# Substitutions in a minibinder against a Rugamonas PEP-CTERM protein

The target is a PEP-CTERM protein-sorting domain-containing protein from Rugamonas.

Target sequence: MKTRWLRSLSALLLGLPLAAPLQATEILLNGGFETGDFTGWNVGPNPGAGGCDQPWTVAASGSECQPLGAPVGGFGAYTSLDGSGPLTRTISQSFVLAGLSAATLAWSEAAQVDNFGSLPREFSIDLRDAGNVLIANLYNEAFAAGASTGFGLTAHSLDLSALLAAHVGENLNIAFSTIVPENFAGPAGFLLDAVSLDVTAAVPEPASLPLLAIGAAAAACAARRPRSS

Starting binder: MESVRAFKKGGKERFMYKDDDVRILVMILSEDEIKARVNGEEPQTIKAKVVKEGDIAKIEFEYDDKTYELSGKLEEL

Predicted complex (target, then binder):
């Protein structure tokens, strides 16, 4: 009697689908800039003459023109200006995703922006296709005209699960841009660090259809044995 | 609240001024002219009086019927 109960419990446990281990995989290369350069990144447009007109540059510290704190892990991507513009400075990476159940974008940023212009300066994160056409603006931080904005290194995260699941198999690009719309509009500095895109593979479908088919077959076998009634 | 910041970068001498009504970015062009961006408007060349005594710069100019007198130490940025 107890052994038949344990066999029925074992059959129920064997009928449950085995969940595959859910493992997050880092999609981006060198997101913490630990190589001391832009290995793994596409760079451009990235105008700048250096000094206080600093294009995106991997460095251990920011320019003196707008003091910024230290990066995490020894290196970060820095950019700065004083009077430069209009300009856009972009770093990006391309990737292709398989089926997924979760995707999280994370980054850290610091800024010091004195905007004397009439238009906001912006930091934007965009998802783009293989032709660099915008699919979605993932994040936009506006440094308002007339504002002085400063903050130390601050961590951010975004849930991109639904968005990226809709673009499985496509050649995608994630782009990080600073946008300065005006010349002679005051100094700015920005630090980007600790960039990651963690993706979890799709959860396998439960084996519910085979379980229903097995159950239906078992019920049909039971129905065909009238003497056991 | 009023703030004035004076500095120089690449040989160019600048002021940043803000109060409750106006923000002005200034570049000193000569002893009698400045380049100014006022409240984000297009930059203009404005007649000014510029006096320097050592590291201290003083500028006087008129804009929109107001006289601005700014003073500060030109620290390398």
């Amino acid at each position: 009697m107890k052994t038949r109960w344990l066999r029925s419990l074992s059959a129920l446990l064997l009928g449950l689908p085995l969940a595959a281990p859910l493992q997050a995989t880092e999609i981006l290369l060198n997101g913490g800039f630990e190589t001391g350069d832009f290995t793994g990144w596409n760079v451009g447009p990235n105008p700048g003459a250096g000094g206080c007109d600093q294009p995106w540059t991997v460095a251990a510290s920011g320019s003196e023109c707008q003091p910024l704190g230290a990066p995490v892990g020894g290196f970060g991507a820095y950019t700065s200006l004083d009077g430069s513009g209009p300009l856009t400075r972009t770093i990006s990476q391309s990737f292709v995703l398989a089926g997924l159940s979760a995707a999280t974008l994370a980054w850290s940023e610091a800024a010091q922006v004195d905007n004397f212009g009439s238009l906001p300066r912006e930091f934007s994160i965009d998802l783009r296709d293989a032709g660099n056409v915008l699919i979605a603006n993932l994040y936009n931080e506006a440094f308002a005209a007339g504002a002085s904005t400063g903050f130390g290194l601050t961590a951010h995260s975004l849930d991109l699960s639904a968005l990226l699941a809709a673009h499985v198999g496509e050649n995608l690009n994630i782009a990080f841009s600073t946008i300065v719309p005006e010349n002679f509009a005051g100094p700015a500095g920005f630090l980007l660090d600790a960039v990651s895109l963690d993706v979890t593979a799709a959860v396998p479908e439960p084996a519910s259809l085979p379980l229903l088919a097995i159950g239906a077959a078992a019920a049909a076998c039971a129905a065909r044995r009238p003497r056991s009634s | 609240m009023e703030s004035v910041r004076a500095f120089k970068k690449g040989g160019k001498e600048r002021f940043m001024y803000k109060d409750d009504d106006v923000r002005i970015l200034v570049m000193i062009l000569s002893e009698d002219e400045i380049k100014a961006r006022v409240n984000g408007e297009e930059p203009q060349t404005i007649k000014a009086k510029v006096v320097k005594e050592g590291d201290i710069a003083k500028i006087e100019f008129e804009y929109d019927d107001k006289t601005y007198e700014l003073s500060g130490k030109l620290e390398e940025l």

All structures and binding outcomes here are computed predictions, not measurements.

## Step 1: A36M+R37H

A36M+R37H gives a large predicted loss against the starting design. On the binder's fourth strand, A36 only grazes target F184, while R37 lies against that ring, forms a salt bridge with target E182 and hydrogen-bonds to the backbone of N183 and F184. The variant cannot be placed reliably, so its contacts are unknown. A shorter, mostly neutral histidine probably cannot replace arginine's network, though the bulkier M36 may contribute too.

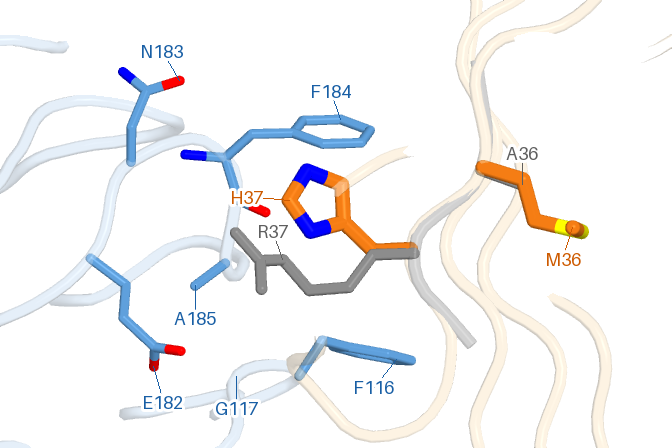
A36M+R37H overlaid on the earlier pose near target E182, N183 and F184, with old side chains gray, new ones orange and target residues blue. Each close-up shows one of several predicted models, with close polar atoms joined by dashes; the text follows the consensus of the predictions, so the two can differ.

## Step 2: L25M+M27H

The modelled interaction gets weaker with L25M+M27H. Both positions are on the binder's third strand, where L25 nestles against target F116, F184 and A185, and M27 also meets F184. No dependable pose emerges. Flexible methionine may fill this greasy patch less snugly than leucine, or the histidine ring may fit poorly beside F184.

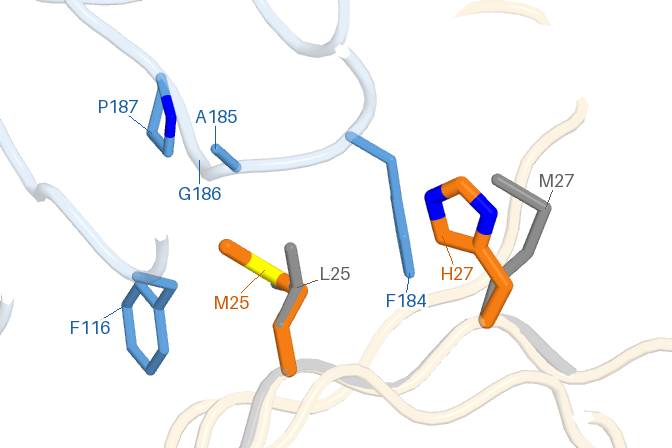
L25M+M27H superimposed on the earlier pose, with target F116, F184 and A185.

## Step 3: M27L+P43F

With M27L+P43F, the predicted loss is large. Binder M27 and the loop residue P43 both rest against target F184. The replacements are hydrophobic too, yet the binding mode becomes uncertain. Shape may matter here, since leucine adds a branch and phenylalanine trades proline's backbone constraint for a bulky ring.

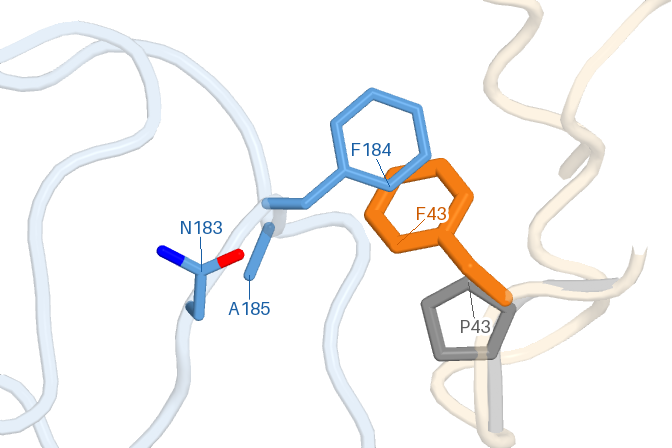
P43F laid onto the earlier pose beside target N183, F184 and A185.

## Step 4: R14A+G40A

R14A+G40A makes the modelled interaction much weaker. R14, on the binder's second strand, forms a salt bridge with target D82, which alanine cannot do. Binder G40 sits in a loop that skims target F116, G117, S118 and E182. Without a trustworthy pose, the missing charge and a less accommodating loop are both plausible causes.

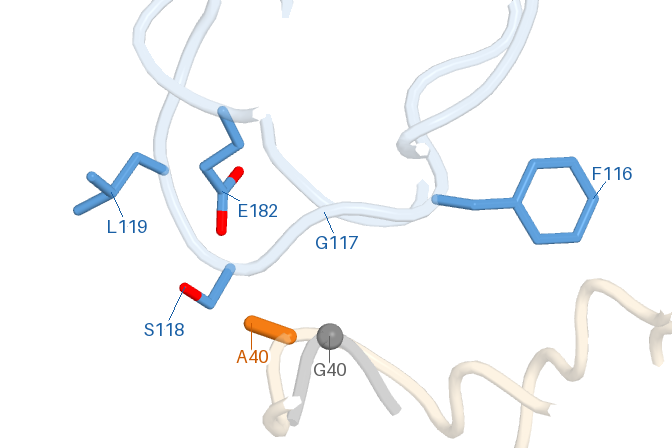
G40A overlaid on the earlier pose near target F116, G117, S118 and E182.

## Step 5: R37T+L77K

A large predicted loss follows R37T+L77K, and the model finds no convincing placement. Threonine lacks the reach and charge that let binder R37 pair with target E182. The binder's last residue, L77, only brushes target E64 and C65, so losing the arginine is the likelier cause, although it is not tested alone.

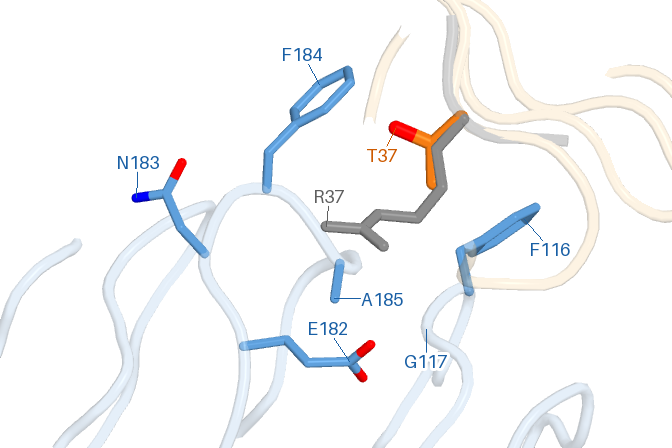
R37T on the earlier pose, with target E182, N183 and F184.

## Step 6: M16I+K35M

The modelled interaction weakens sharply with M16I+K35M. M16, on the binder's second strand, sits against target F116 and P187, while K35 on the fourth lies along target F184. The new pose is unreliable. Isoleucine branches close to the backbone and may fit the first site badly, while methionine removes a positive charge from the second.

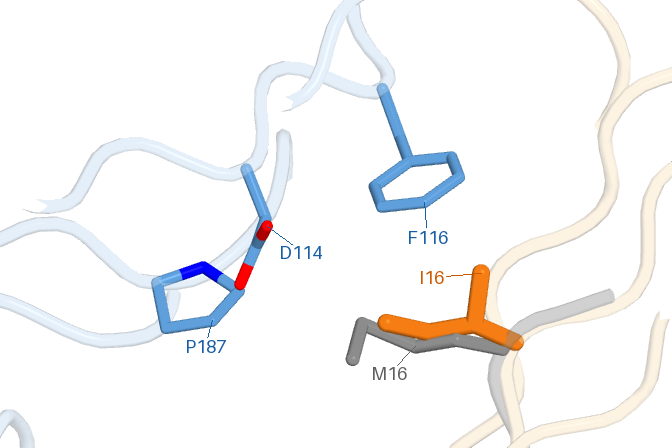
M16I with target D114, F116 and P187.

## Step 7: K35R+L77A

K35R+L77A also brings a large predicted loss. Arginine keeps the charge of binder K35 but puts a broader tip near target F184, and alanine trims a residue only loosely associated with target E64 and C65. The variant has no well-defined pose, and the old contacts do not explain so big a drop.

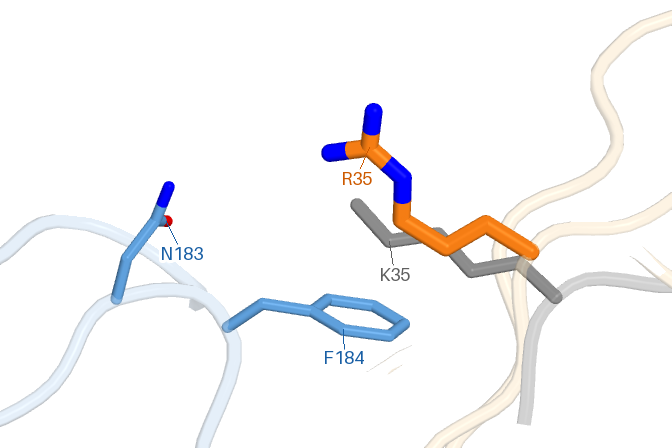
K35R beside target N183 and F184.

## Step 8: M16L+K18R

M16L+K18R produces a large predicted gain over the starting design. On the binder's second strand, L16 keeps methionine's contacts with target F116 and P187. K18 lies against F116 and hydrogen-bonds to target S148 and the G146 backbone. R18 gives up S148 but keeps the others, adding a salt bridge with target D114 and a hydrogen bond to the A147 backbone.

The binder's first strand adjusts too. R5 leaves D114 and hydrogen-bonds to target Q66 and the C65 backbone, while F7 settles against target D82. Arginine's ability to serve several acceptors at once may drive the gain, but leucine could share the credit. Both substitutions carry forward in the best design so far.

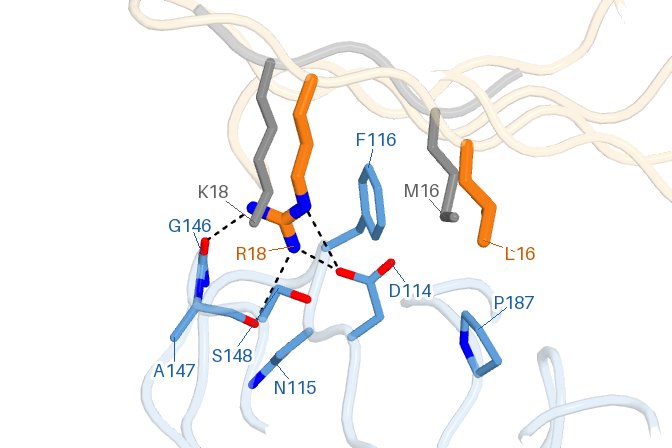
M16L+K18R with target D114, F116, G146, A147, S148 and P187.

## Step 9: L16Y+R18S

Against the new best design so far, L16Y+R18S is a large predicted loss, with no credible pose. Serine is uncharged and probably too short to reproduce binder R18's bonds to target D114, G146 and A147. Tyrosine may also crowd the space that L16 occupies beside target F116 and P187.

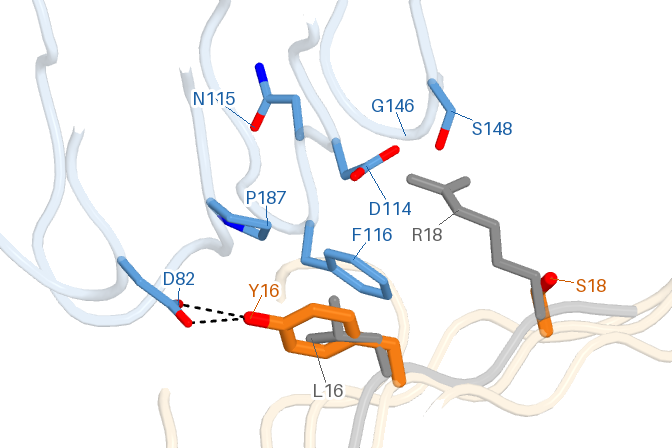
L16Y+R18S near target D114, F116, G146 and P187.

## Step 10: M27W+G40L

M27W+G40L leaves the modelled interaction far weaker. Both substitutions add bulk to the binder, one against target F184 and the other where glycine passes close to target F116, G117 and S118. Crowding is a reasonable guess, though the pose is too uncertain to confirm it. Both replacements of G40 accompany losses, but neither is made alone.

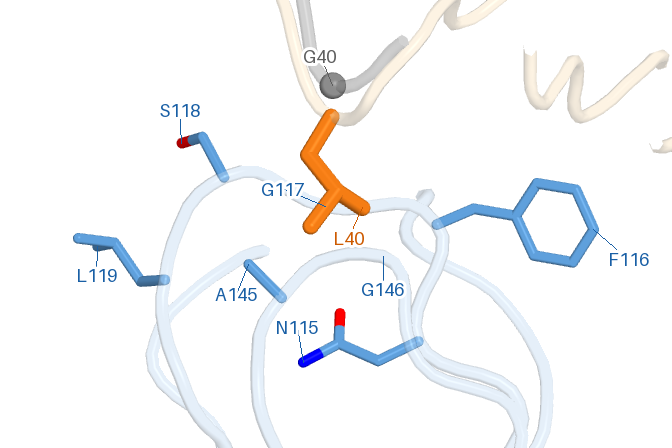
G40L superimposed on the earlier pose near target F116, G117 and S118.

## Step 11: Y17I+L25H

For Y17I+L25H, the predicted loss is large. Binder Y17, on the second strand, has marginal contact with target F116, and I17 has no lasting target contact. H25 still meets F116 and F184 and adds a hydrogen bond to the F184 backbone, but it loses leucine's contacts with target A185 and G186.

Elsewhere, binder R5 loses its bonds to target C65 and Q66, and R18 its salt bridge with D114. The new hydrogen bond apparently cannot offset this wider disruption.

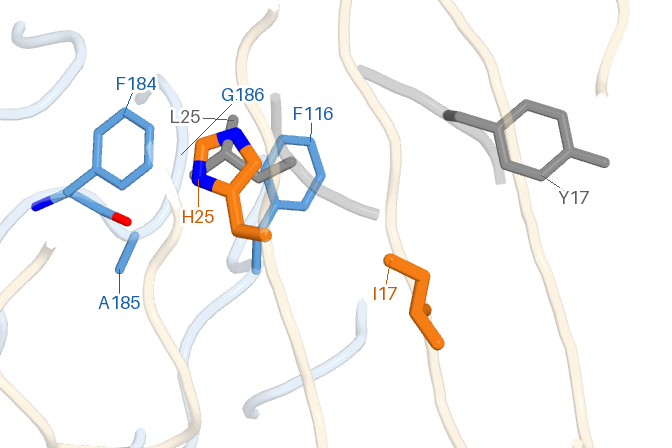
Y17I+L25H with target F116, F184, A185 and G186.

## Step 12: R18W+L25I

The modelled interaction is much weaker with R18W+L25I. Binder W18 still lies against target F116, but the D114 salt bridge and the backbone bonds to G146 and A147 are gone. I25 keeps target F116, F184 and A185 while losing G186, and binder R5 loses its bond to Q66. The larger contact change is at position 18, suggesting that an aromatic ring cannot stand in for arginine's polar bonds.

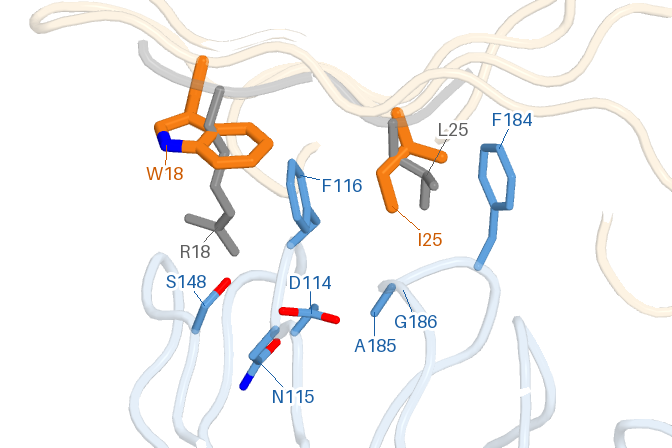
R18W+L25I with target D114, F116, F184 and A185.

## Step 13: F7Y+R14K

F7Y+R14K delivers a large predicted gain. Both binder positions face target D82. Where F7 simply rests against it, Y7 forms a hydrogen bond, as its hydroxyl allows. K14 preserves arginine's close contact and salt bridge and adds a hydrogen bond to the D82 backbone. Better polar pairing around this aspartate probably explains the gain, though the two contributions cannot be separated. Both substitutions join M16L+K18R in the best design so far.

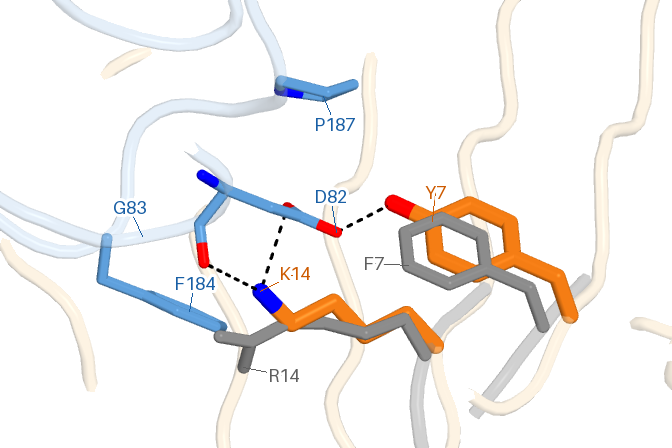
F7Y+R14K around target D82 and G83.

## Step 14: R23H+R37F

R23H+R37F causes a large predicted loss relative to that updated design. R23, on the binder's third strand, lies along target F116 and G146 and hydrogen-bonds to the G117 backbone. Histidine may fall short of these contacts, and phenylalanine can make none of R37's polar bonds to target E182, N183 and F184. The pose is unresolved, so either substitution could be responsible.

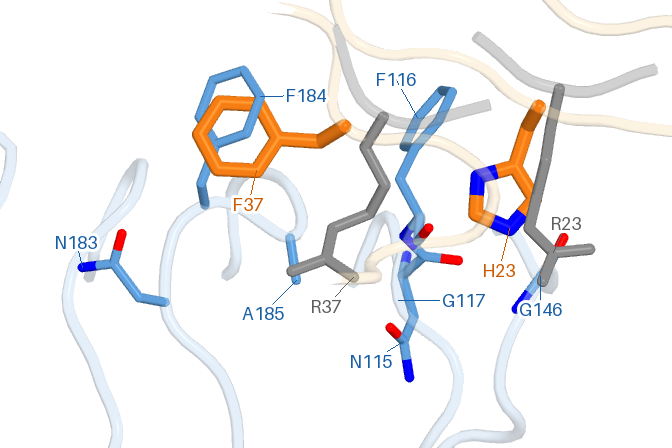
R23H+R37F overlaid on the earlier pose, with target F116, G117, G146, N183 and F184.

## Step 15: M27E+A36V

With M27E+A36V, the modelled interaction is essentially unchanged. Binder E27 touches target F184 as methionine does, perhaps through the carbon portion of its similarly unbranched side chain. V36, like alanine, stays at the fringe of F184. Neither substitution is carried forward.

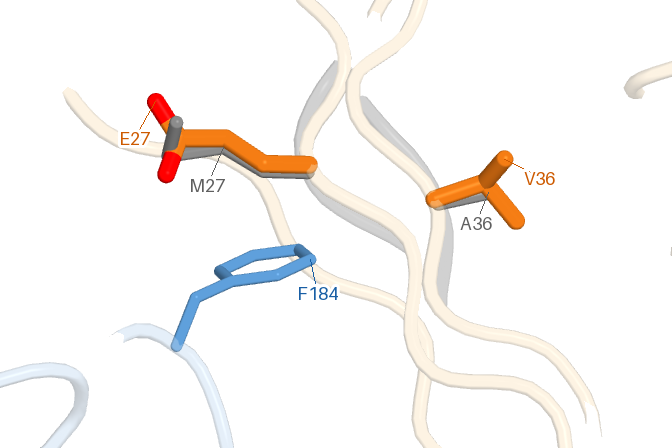
M27E+A36V beside target F184.

## The resulting design

The overall best is the step 13 design, carrying F7Y+R14K+M16L+K18R. It shows a large predicted gain over the start, and its interface is modelled with confidence.

Final binder: MESVRAYKKGGKEKFLYRDDDVRILVMILSEDEIKARVNGEEPQTIKAKVVKEGDIAKIEFEYDDKTYELSGKLEEL

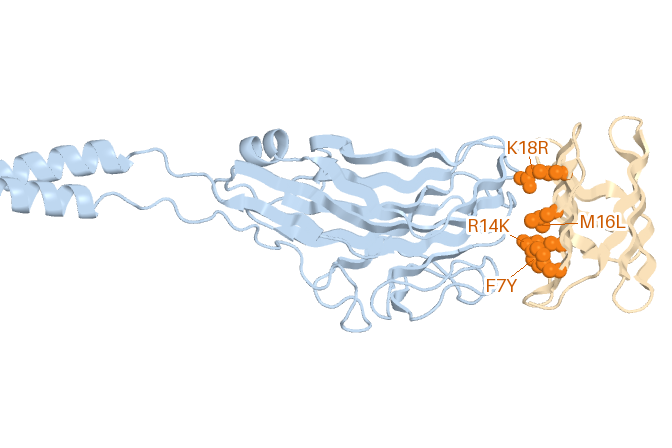
The whole final complex, with the target pale blue, the binder pale orange and side chains that differ from the start as orange spheres.

## What this target wants from a binder

The predictions favor close packing around target F116 and F184. Binder L16 covers F116 and P187, L25 spans both rings, and M27, K35 and P43 surround F184. Leucine is the favored residue at 16 and 25, while position 27 tolerates glutamate, at least alongside V36.

Around that patch, they favor positive side chains and hydrogen-bond donors. Binder R18 pairs with target D114 and R37 with E182, and both also bond to target backbone, as R23 does at G117. Target D82 suits tyrosine at 7 with lysine at 14. Binder R5 and K9 extend the interface to target E64, C65 and Q66.

The predictions disfavor replacing R18 or R37 with short or aromatic residues, removing the charge at 14, and adding bulk at G40 or large rings beside target F184. Because every substitution comes paired with another, these preferences are inferences, firmest for the repeatedly changed R18, L25 and R37.